# Side-chain changes in a minibinder against a Planctomycetota response regulator

The target was a response regulator transcription factor from Planctomycetota, possibly a single domain of it.

Target sequence: MMRILIVDDHVGMRQALVCMFDGMSEMEVVAEAADGFAAVQLASECQPDVVVMDVEMPRLDGIGATRRIVAEHPDMRIIGLSTHRSSVYVKAMLAAGACAYVLKDEMLTDLIEAIEAATDGRVYLSPSLVSGTSEKIPFASGARCML

Starting binder sequence: KKKLSHKTLLKDIRKVFLAADPDYEDNIDKFEKSFEKNGNGKITKENFKMLFEILPDDPYLLQIIIQLIAFHLKQMGEEEAAEELAEVREEYQQ

Predicted complex (target, then binder):
Amino acid sequence: MMRILIVDDHVGMRQALVCMFDGMSEMEVVAEAADGFAAVQLASECQPDVVVMDVEMPRLDGIGATRRIVAEHPDMRIIGLSTHRSSVYVKAMLAAGACAYVLKDEMLTDLIEAIEAATDGRVYLSPSLVSGTSEKIPFASGARCML
Amino acid sequence: KKKLSHKTLLKDIRKVFLAADPDYEDNIDKFEKSFEKNGNGKITKENFKMLFEILPDDPYLLQIIIQLIAFHLKQMGEEEAAEELAEVREEYQQ
């Protein structure tokens, strides 16, 4: 049973993610956070296997929250979930220690694959980010994630 | 783990609508009644078209709902319904 923390400041988005994971075998949402500070606290308290981390949030954003969580829990898998396609955001999340960056407008196809890649120790990026070609992102889909 | 069905899908759609804005209750009720009137327990192209009509001013929530529906259809193996959703989505992008 994979234990998931959902972090997103949009209530409808959090509810949709909860509904999606509730419909899947071997996955369980163990906590929800509405901001980055709550995410850091709940990651420590609940010890999830995977954190689905919204990037844009007020006060402590997903990049800052990811950095803090990974510093204390280096084995925890952080999957960035964002509307932003810019390589700046992708690089910042990966540099903070996330092992995936998933676009919200493709999230239901990409998020499941990202979680599967994370359990295999691989980095995952939404395919449309990779096909964009003008940015030099050093990871190929399926590259190993450092554990 | 929950078994996915059209009944489960309708419950999940309602949860997401009401979590986002309780004022959508009448819109959700209209959508659910539309589904029940079709009679065969399947979501039709006409049901999808109504979804776009009840959320004209909230495109972010609409995208969340569309992706939730696509998830459920894939998990249930409903290829024809998923194709119909894609067709309706494309019509409304214009």

All structures were modeled rather than measured, so every effect on binding is a prediction.

## Helix 4 beside target Lys104 and Asp105

The first variant carried Q63M in binder helix 4, where Gln63 had no consistent contact with the target. Swapped into the starting design, the change boosted predicted binding. Met63 packed against target Lys104 and Asp105, while binder Gln67 moved a backbone hydrogen bond from target Lys104 to Leu108. Binder Ile64 and Lys74 also reached target Gly12 and Thr109, respectively. The flexible, nonpolar methionine probably helped by covering the hydrocarbon part of target Lys104. This variant became the template, the best design so far and the basis for further changes.

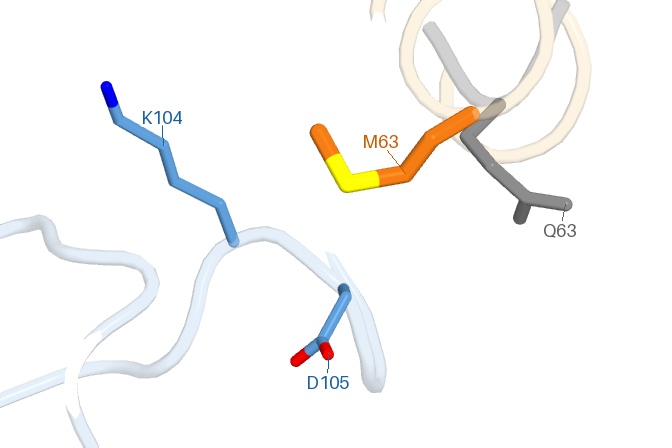
Q63M beside target Lys104 and Asp105, with the old side chain in gray, the new one in orange and target residues in blue. Here and below, any dashes link polar atoms that lie close in one sampled model; the discussion ignores those that don't recur across predictions.

## The N-terminal loop, helix 1 and their surroundings

K1R and V16A were made together. Binder Lys1, in the N-terminal loop, had rested on target Ser25, and Val16, in helix 1, on target Gly12, Gln15 and Ala16. Much weaker binding was computed for the pair. Arg1 only grazed target Asp22, and the new alanine scarcely reached target Gly12 and Gln15. Removing valine's methyl groups plausibly loosened the fit between helices, although either change could have contributed.

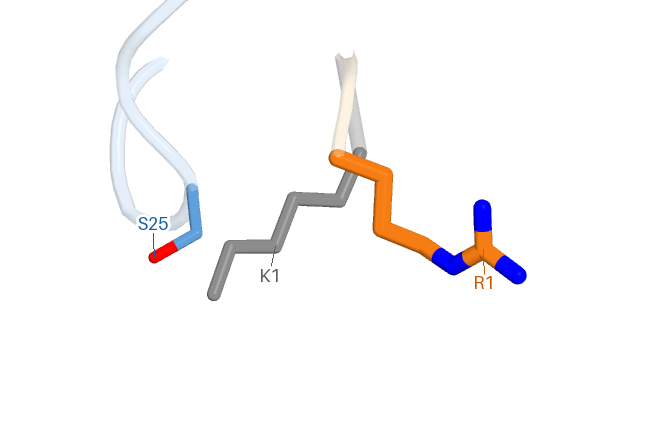
K1R, shown with target Ser25.

A19L enlarged a helix 1 alanine that lay against target Gln15. The predicted outcome was a loss of binding. Leu19 kept that contact and added target Val11, but binder Gln67 lost its hydrogen bond to the backbone of target Met107, and binder Lys74 left target Thr109. Extra bulk here may have shifted the binder at the expense of helix 4.

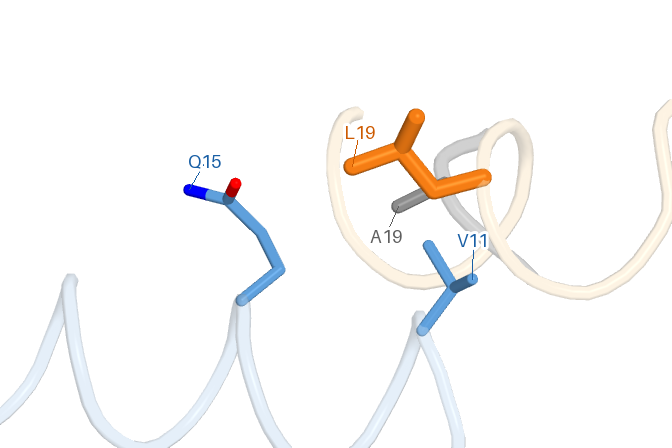
A19L, shown with target Val11 and Gln15.

D23K reversed the charge of a helix 2 residue that had no regular partner on the target. In the model, it appeared to leave the binder no better or worse at binding. Lys23 likewise stayed off the target, which probably explained why its charge mattered little. The change was not kept.

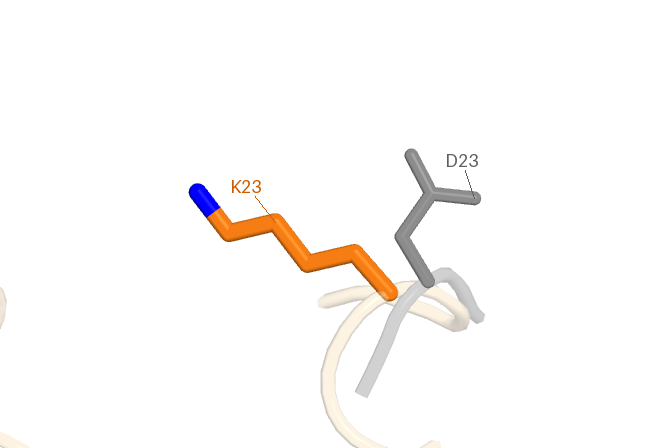
D23K, with no target residue near enough to be drawn.

The next variant combined K2N and V16L. Binder Lys2 had formed a salt bridge with target Asp22, while Val16 sat against target Gly12, Gln15 and Ala16. Relative to the template, the pair made the predicted interaction far weaker. Asn2 held no lasting contact, and Leu16 retained only target Gly12. Neutral asparagine could not replace the charge pair, and leucine may have fitted less well than compact valine, but the effects were not separated.

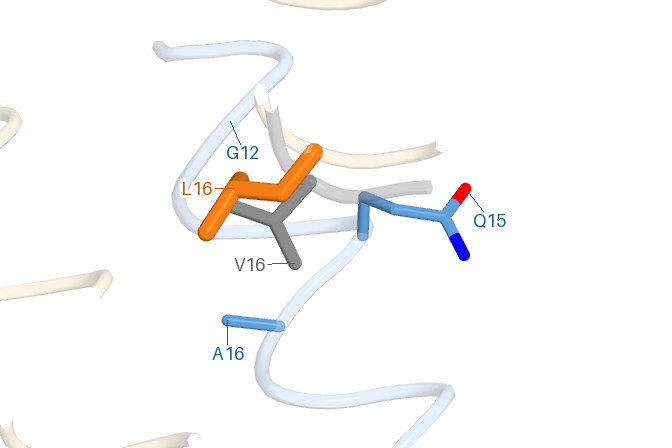
V16L, shown with target Gly12, Gln15 and Ala16.

L10M altered a helix 1 leucine that did not engage the target. Introduced into the template, it did not alter predicted binding. Met10 also remained outside the interface, where a similar nonpolar residue was apparently tolerated. Leucine was retained.

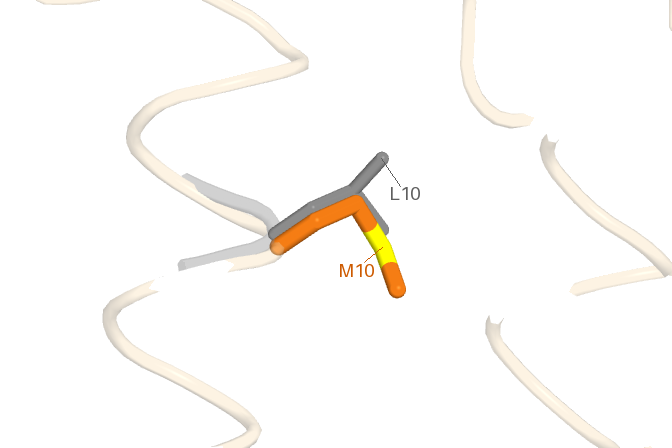
L10M, with no target residue close enough to show.

## Helices 4 and 5 and neighboring positions

I43F and Q75M changed a binder loop residue with no stable target contact and a helix 4 residue that brushed target Met24. Tighter binding was computed for this variant. Phe43 still made no steady contact, and Met75 still only skimmed target Met24, so the contacts did not explain the gain, and neither change could be credited alone. Both joined Q63M in the new template.

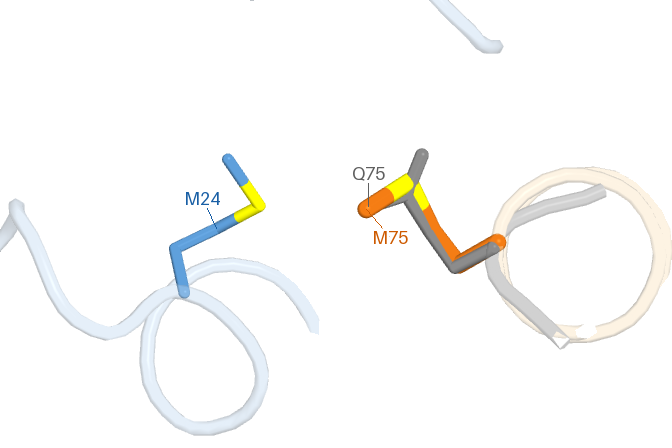
Q75M, shown with target Met24.

E25K was paired with R89V. Binder Glu25, in helix 2, had no persistent target contact, and Arg89, in helix 5, lightly touched target Asp105. The predicted outcome was no real change in binding. Neither new residue engaged the target, suggesting that the arginine's marginal contact had contributed little. The pair was not adopted.

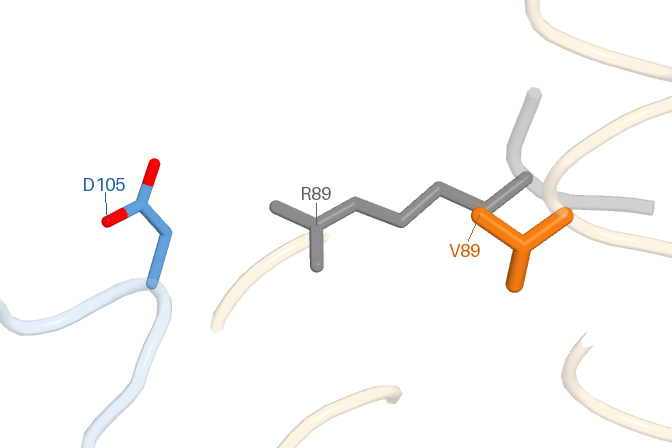
R89V, shown with target Asp105.

F71M replaced the helix 4 phenylalanine that lay across target Met20 and Met24. In the model, the change appeared to leave the binder worse at binding. Met71 contacted target Met20 and Leu108, and binder Met75 settled against target Met24. A flexible chain may have matched this methionine-rich patch less well than a flat aromatic ring, which can interact favorably with sulfur.

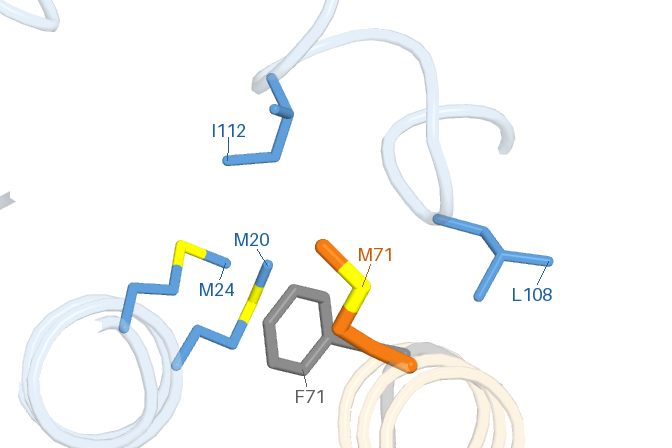
F71M among target Met20, Met24, Leu108 and Ile112.

A86F placed a ring in helix 5, where alanine had made no regular target contact. Relative to the template, the modeled interaction was neither stronger nor weaker. Phe86 and binder Lys74 both reached target Met107, and binder Phe71 met target Thr109. These additions were perhaps too peripheral to matter, and the template kept Ala86.

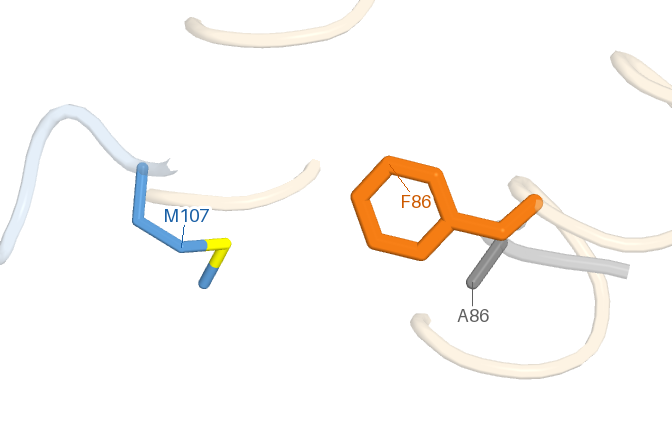
A86F, shown with target Met107.

## The paired faces of helices 1 and 4

A19L was next combined with I64T. Binder Ala19 had touched target Gln15, and Ile64, in helix 4, target Gly12 and Met13. Swapped into the template, the changes impaired predicted binding. Leu19 stayed on target Gln15, Thr64 kept only target Met13, and binder Gln67 lost a hydrogen bond to the backbone of target Asp105. Because A19L had been unfavorable alone, it was the likelier cause.

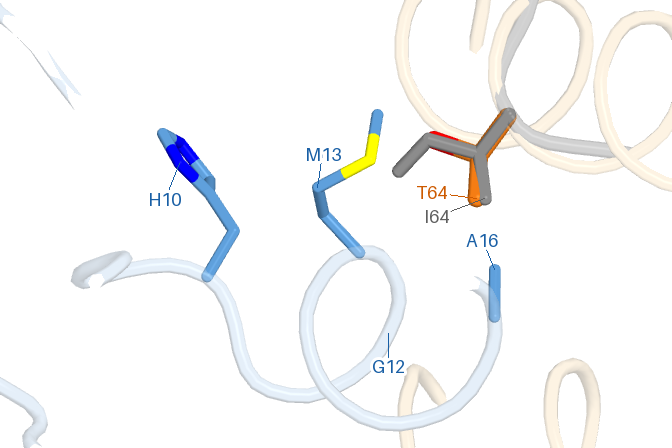
I64T among target His10, Gly12, Met13 and Ala16.

M63K put a positive charge where binder Met63 had packed against target Thr83, Lys104 and Asp105. Weaker binding was computed for this change. Lys63 formed a salt bridge with target Asp105 but gave up the methionine's packing, and binder Ile64 lost target Gly12. The charge pair probably did not repay the lost nonpolar contact and the cost of drawing charged groups out of water.

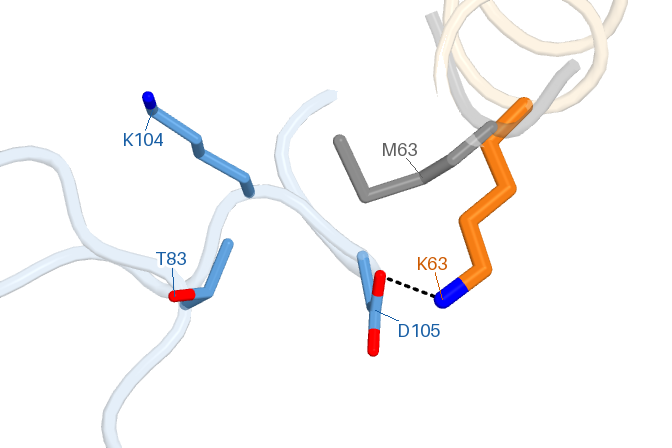
M63K, shown with target Thr83, Lys104 and Asp105.

Another variant joined I64T and R89V, replacing the isoleucine on target Gly12 and Met13 and the arginine that grazed target Asp105. The outcome was essentially unchanged predicted binding, and neither change was kept. Thr64 again contacted only target Met13, and Val89 had no steady partner. Threonine, branched like isoleucine, seemed an adequate substitute, which further implicated Leu19 in the earlier pairing.

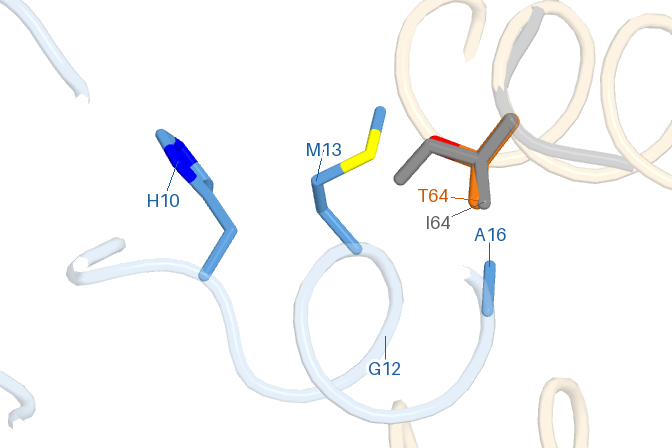
I64T, shown with target His10, Gly12, Met13 and Ala16.

A19I was tested with Y60F. Binder Ala19 had contacted target Gln15, while Tyr60, in helix 4, lay against target His10 and Lys104 and hydrogen-bonded to that lysine. In the model, the pair appeared to make the binder worse at binding. Ile19 added target Val11, whereas Phe60, lacking the hydroxyl, kept only target His10. The missing hydrogen bond, the bulk at position 19, or both could have been responsible.

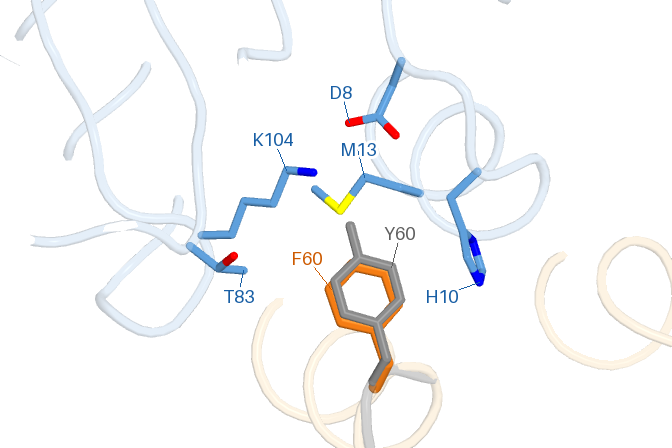
Y60F among target Asp8, His10, Met13, Thr83 and Lys104.

## The surface around target Cys19, Met20 and Met24

A20E and F71S replaced a helix 1 alanine that just reached target Gly12 and the ring covering target Met20 and Met24. Relative to the template, they made the predicted interaction neither stronger nor weaker. Glu20 hydrogen-bonded to target His10, and Ser71 kept target Met20. Binder Gln67, Leu68 and Ala70 gained contacts with target Glu106, Ala16 and Met107, respectively. These gains may have offset the missing ring, but neither change was tested alone, and neither was carried forward.

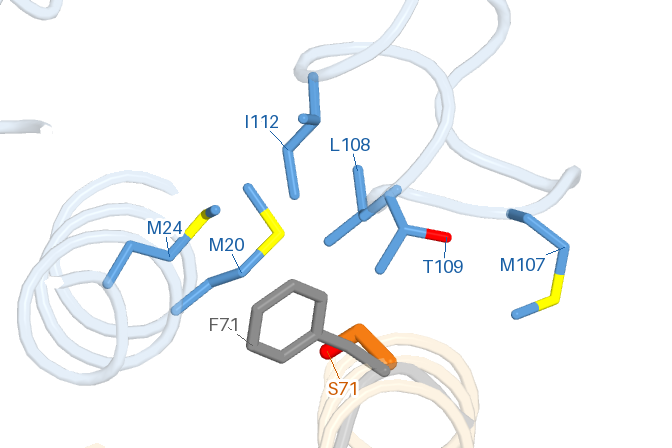
F71S among target Met20, Met24, Met107, Leu108, Thr109 and Ile112.

F71L exchanged the same ring on target Met20 and Met24 for a branched aliphatic side chain. Placed in the template, it severely impaired predicted binding. Like methionine before it, Leu71 touched target Met20 and Leu108 but not Met24. Binder Ile64, Gln67 and Lys74 also lost their packing with target Gly12, Met107 and Thr109, respectively. Hydrophobicity alone seemed insufficient here, and leucine's shape may have disturbed the seating of helix 4.

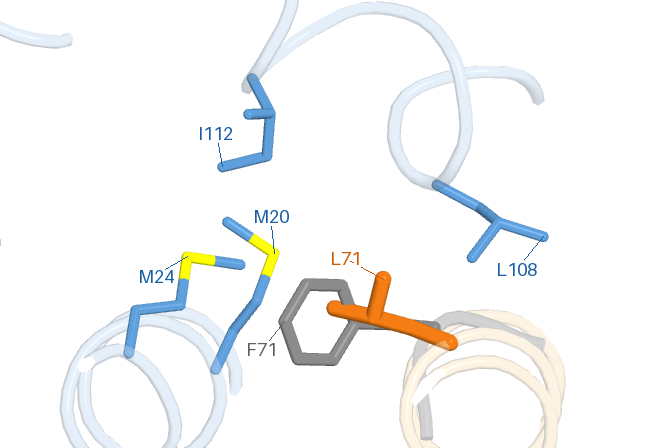
F71L among target Met20, Met24, Leu108 and Ile112.

D12Y enlarged a helix 1 aspartate that rested on target Cys19. The computed result was weaker binding. Tyr12 kept that contact and hydrogen-bonded to target Asp22, while binder Phe71 reached target Ile112 and binder His72 engaged target Cys19 and Met20. These added contacts did not account for the loss.

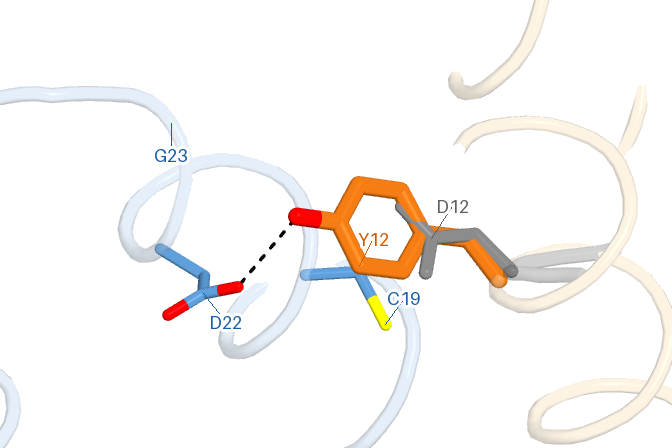
D12Y, shown with target Cys19, Asp22 and Gly23.

Y60H and F71I together replaced the binder tyrosine on target His10 and Lys104 and the phenylalanine on target Met20 and Met24. The predicted outcome was a large loss of binding. His60 retained only target His10, and Ile71 traded target Met24 for Leu108. Both patterns had appeared in earlier weakened variants, so each change may have contributed.

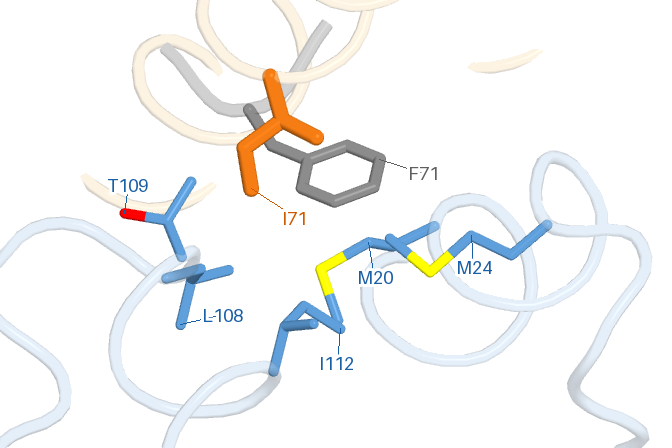
F71I among target Met20, Met24, Leu108, Thr109 and Ile112.

## The interface as a whole

The best design overall carried Q63M, I43F and Q75M. It was predicted to bind better than the starting design, and its interface was modeled with confidence.

Final binder sequence: KKKLSHKTLLKDIRKVFLAADPDYEDNIDKFEKSFEKNGNGKFTKENFKMLFEILPDDPYLLMIIIQLIAFHLKMMGEEEAAEELAEVREEYQQ

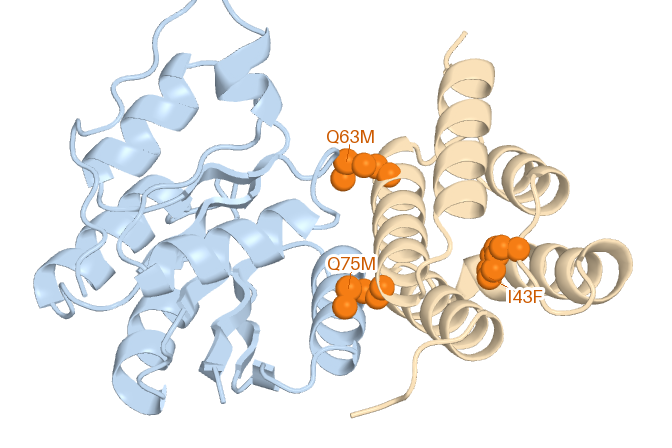
The final complex, with the target in pale blue, the binder in pale orange and side chains that differ from the start as orange spheres.

The predictions favored an interface carried by binder helices 1 and 4. On helix 4, they preferred methionine to glutamine or lysine at position 63, against target Thr83, Lys104 and Asp105, and an aromatic Phe71 over target Met20 and Met24. The best design also kept hydrogen bonds from binder Tyr60 to target Lys104 and from binder Gln67 to the target backbone. Position 64 appeared to tolerate threonine, and binder Phe43 and Met75 were favored as a pair.

On helix 1, the predictions favored a small Ala19 beside target Gln15 and aspartate over tyrosine at position 12. Binder Val16 and the salt bridge from Lys2 to target Asp22 also seemed worth preserving, although, like Tyr60, they were changed only in combinations.

The models argued against bulk at position 19 and against methionine, leucine or probably isoleucine at position 71, where serine broke even in its only test, alongside A20E. Added contacts did not reliably improve predicted binding.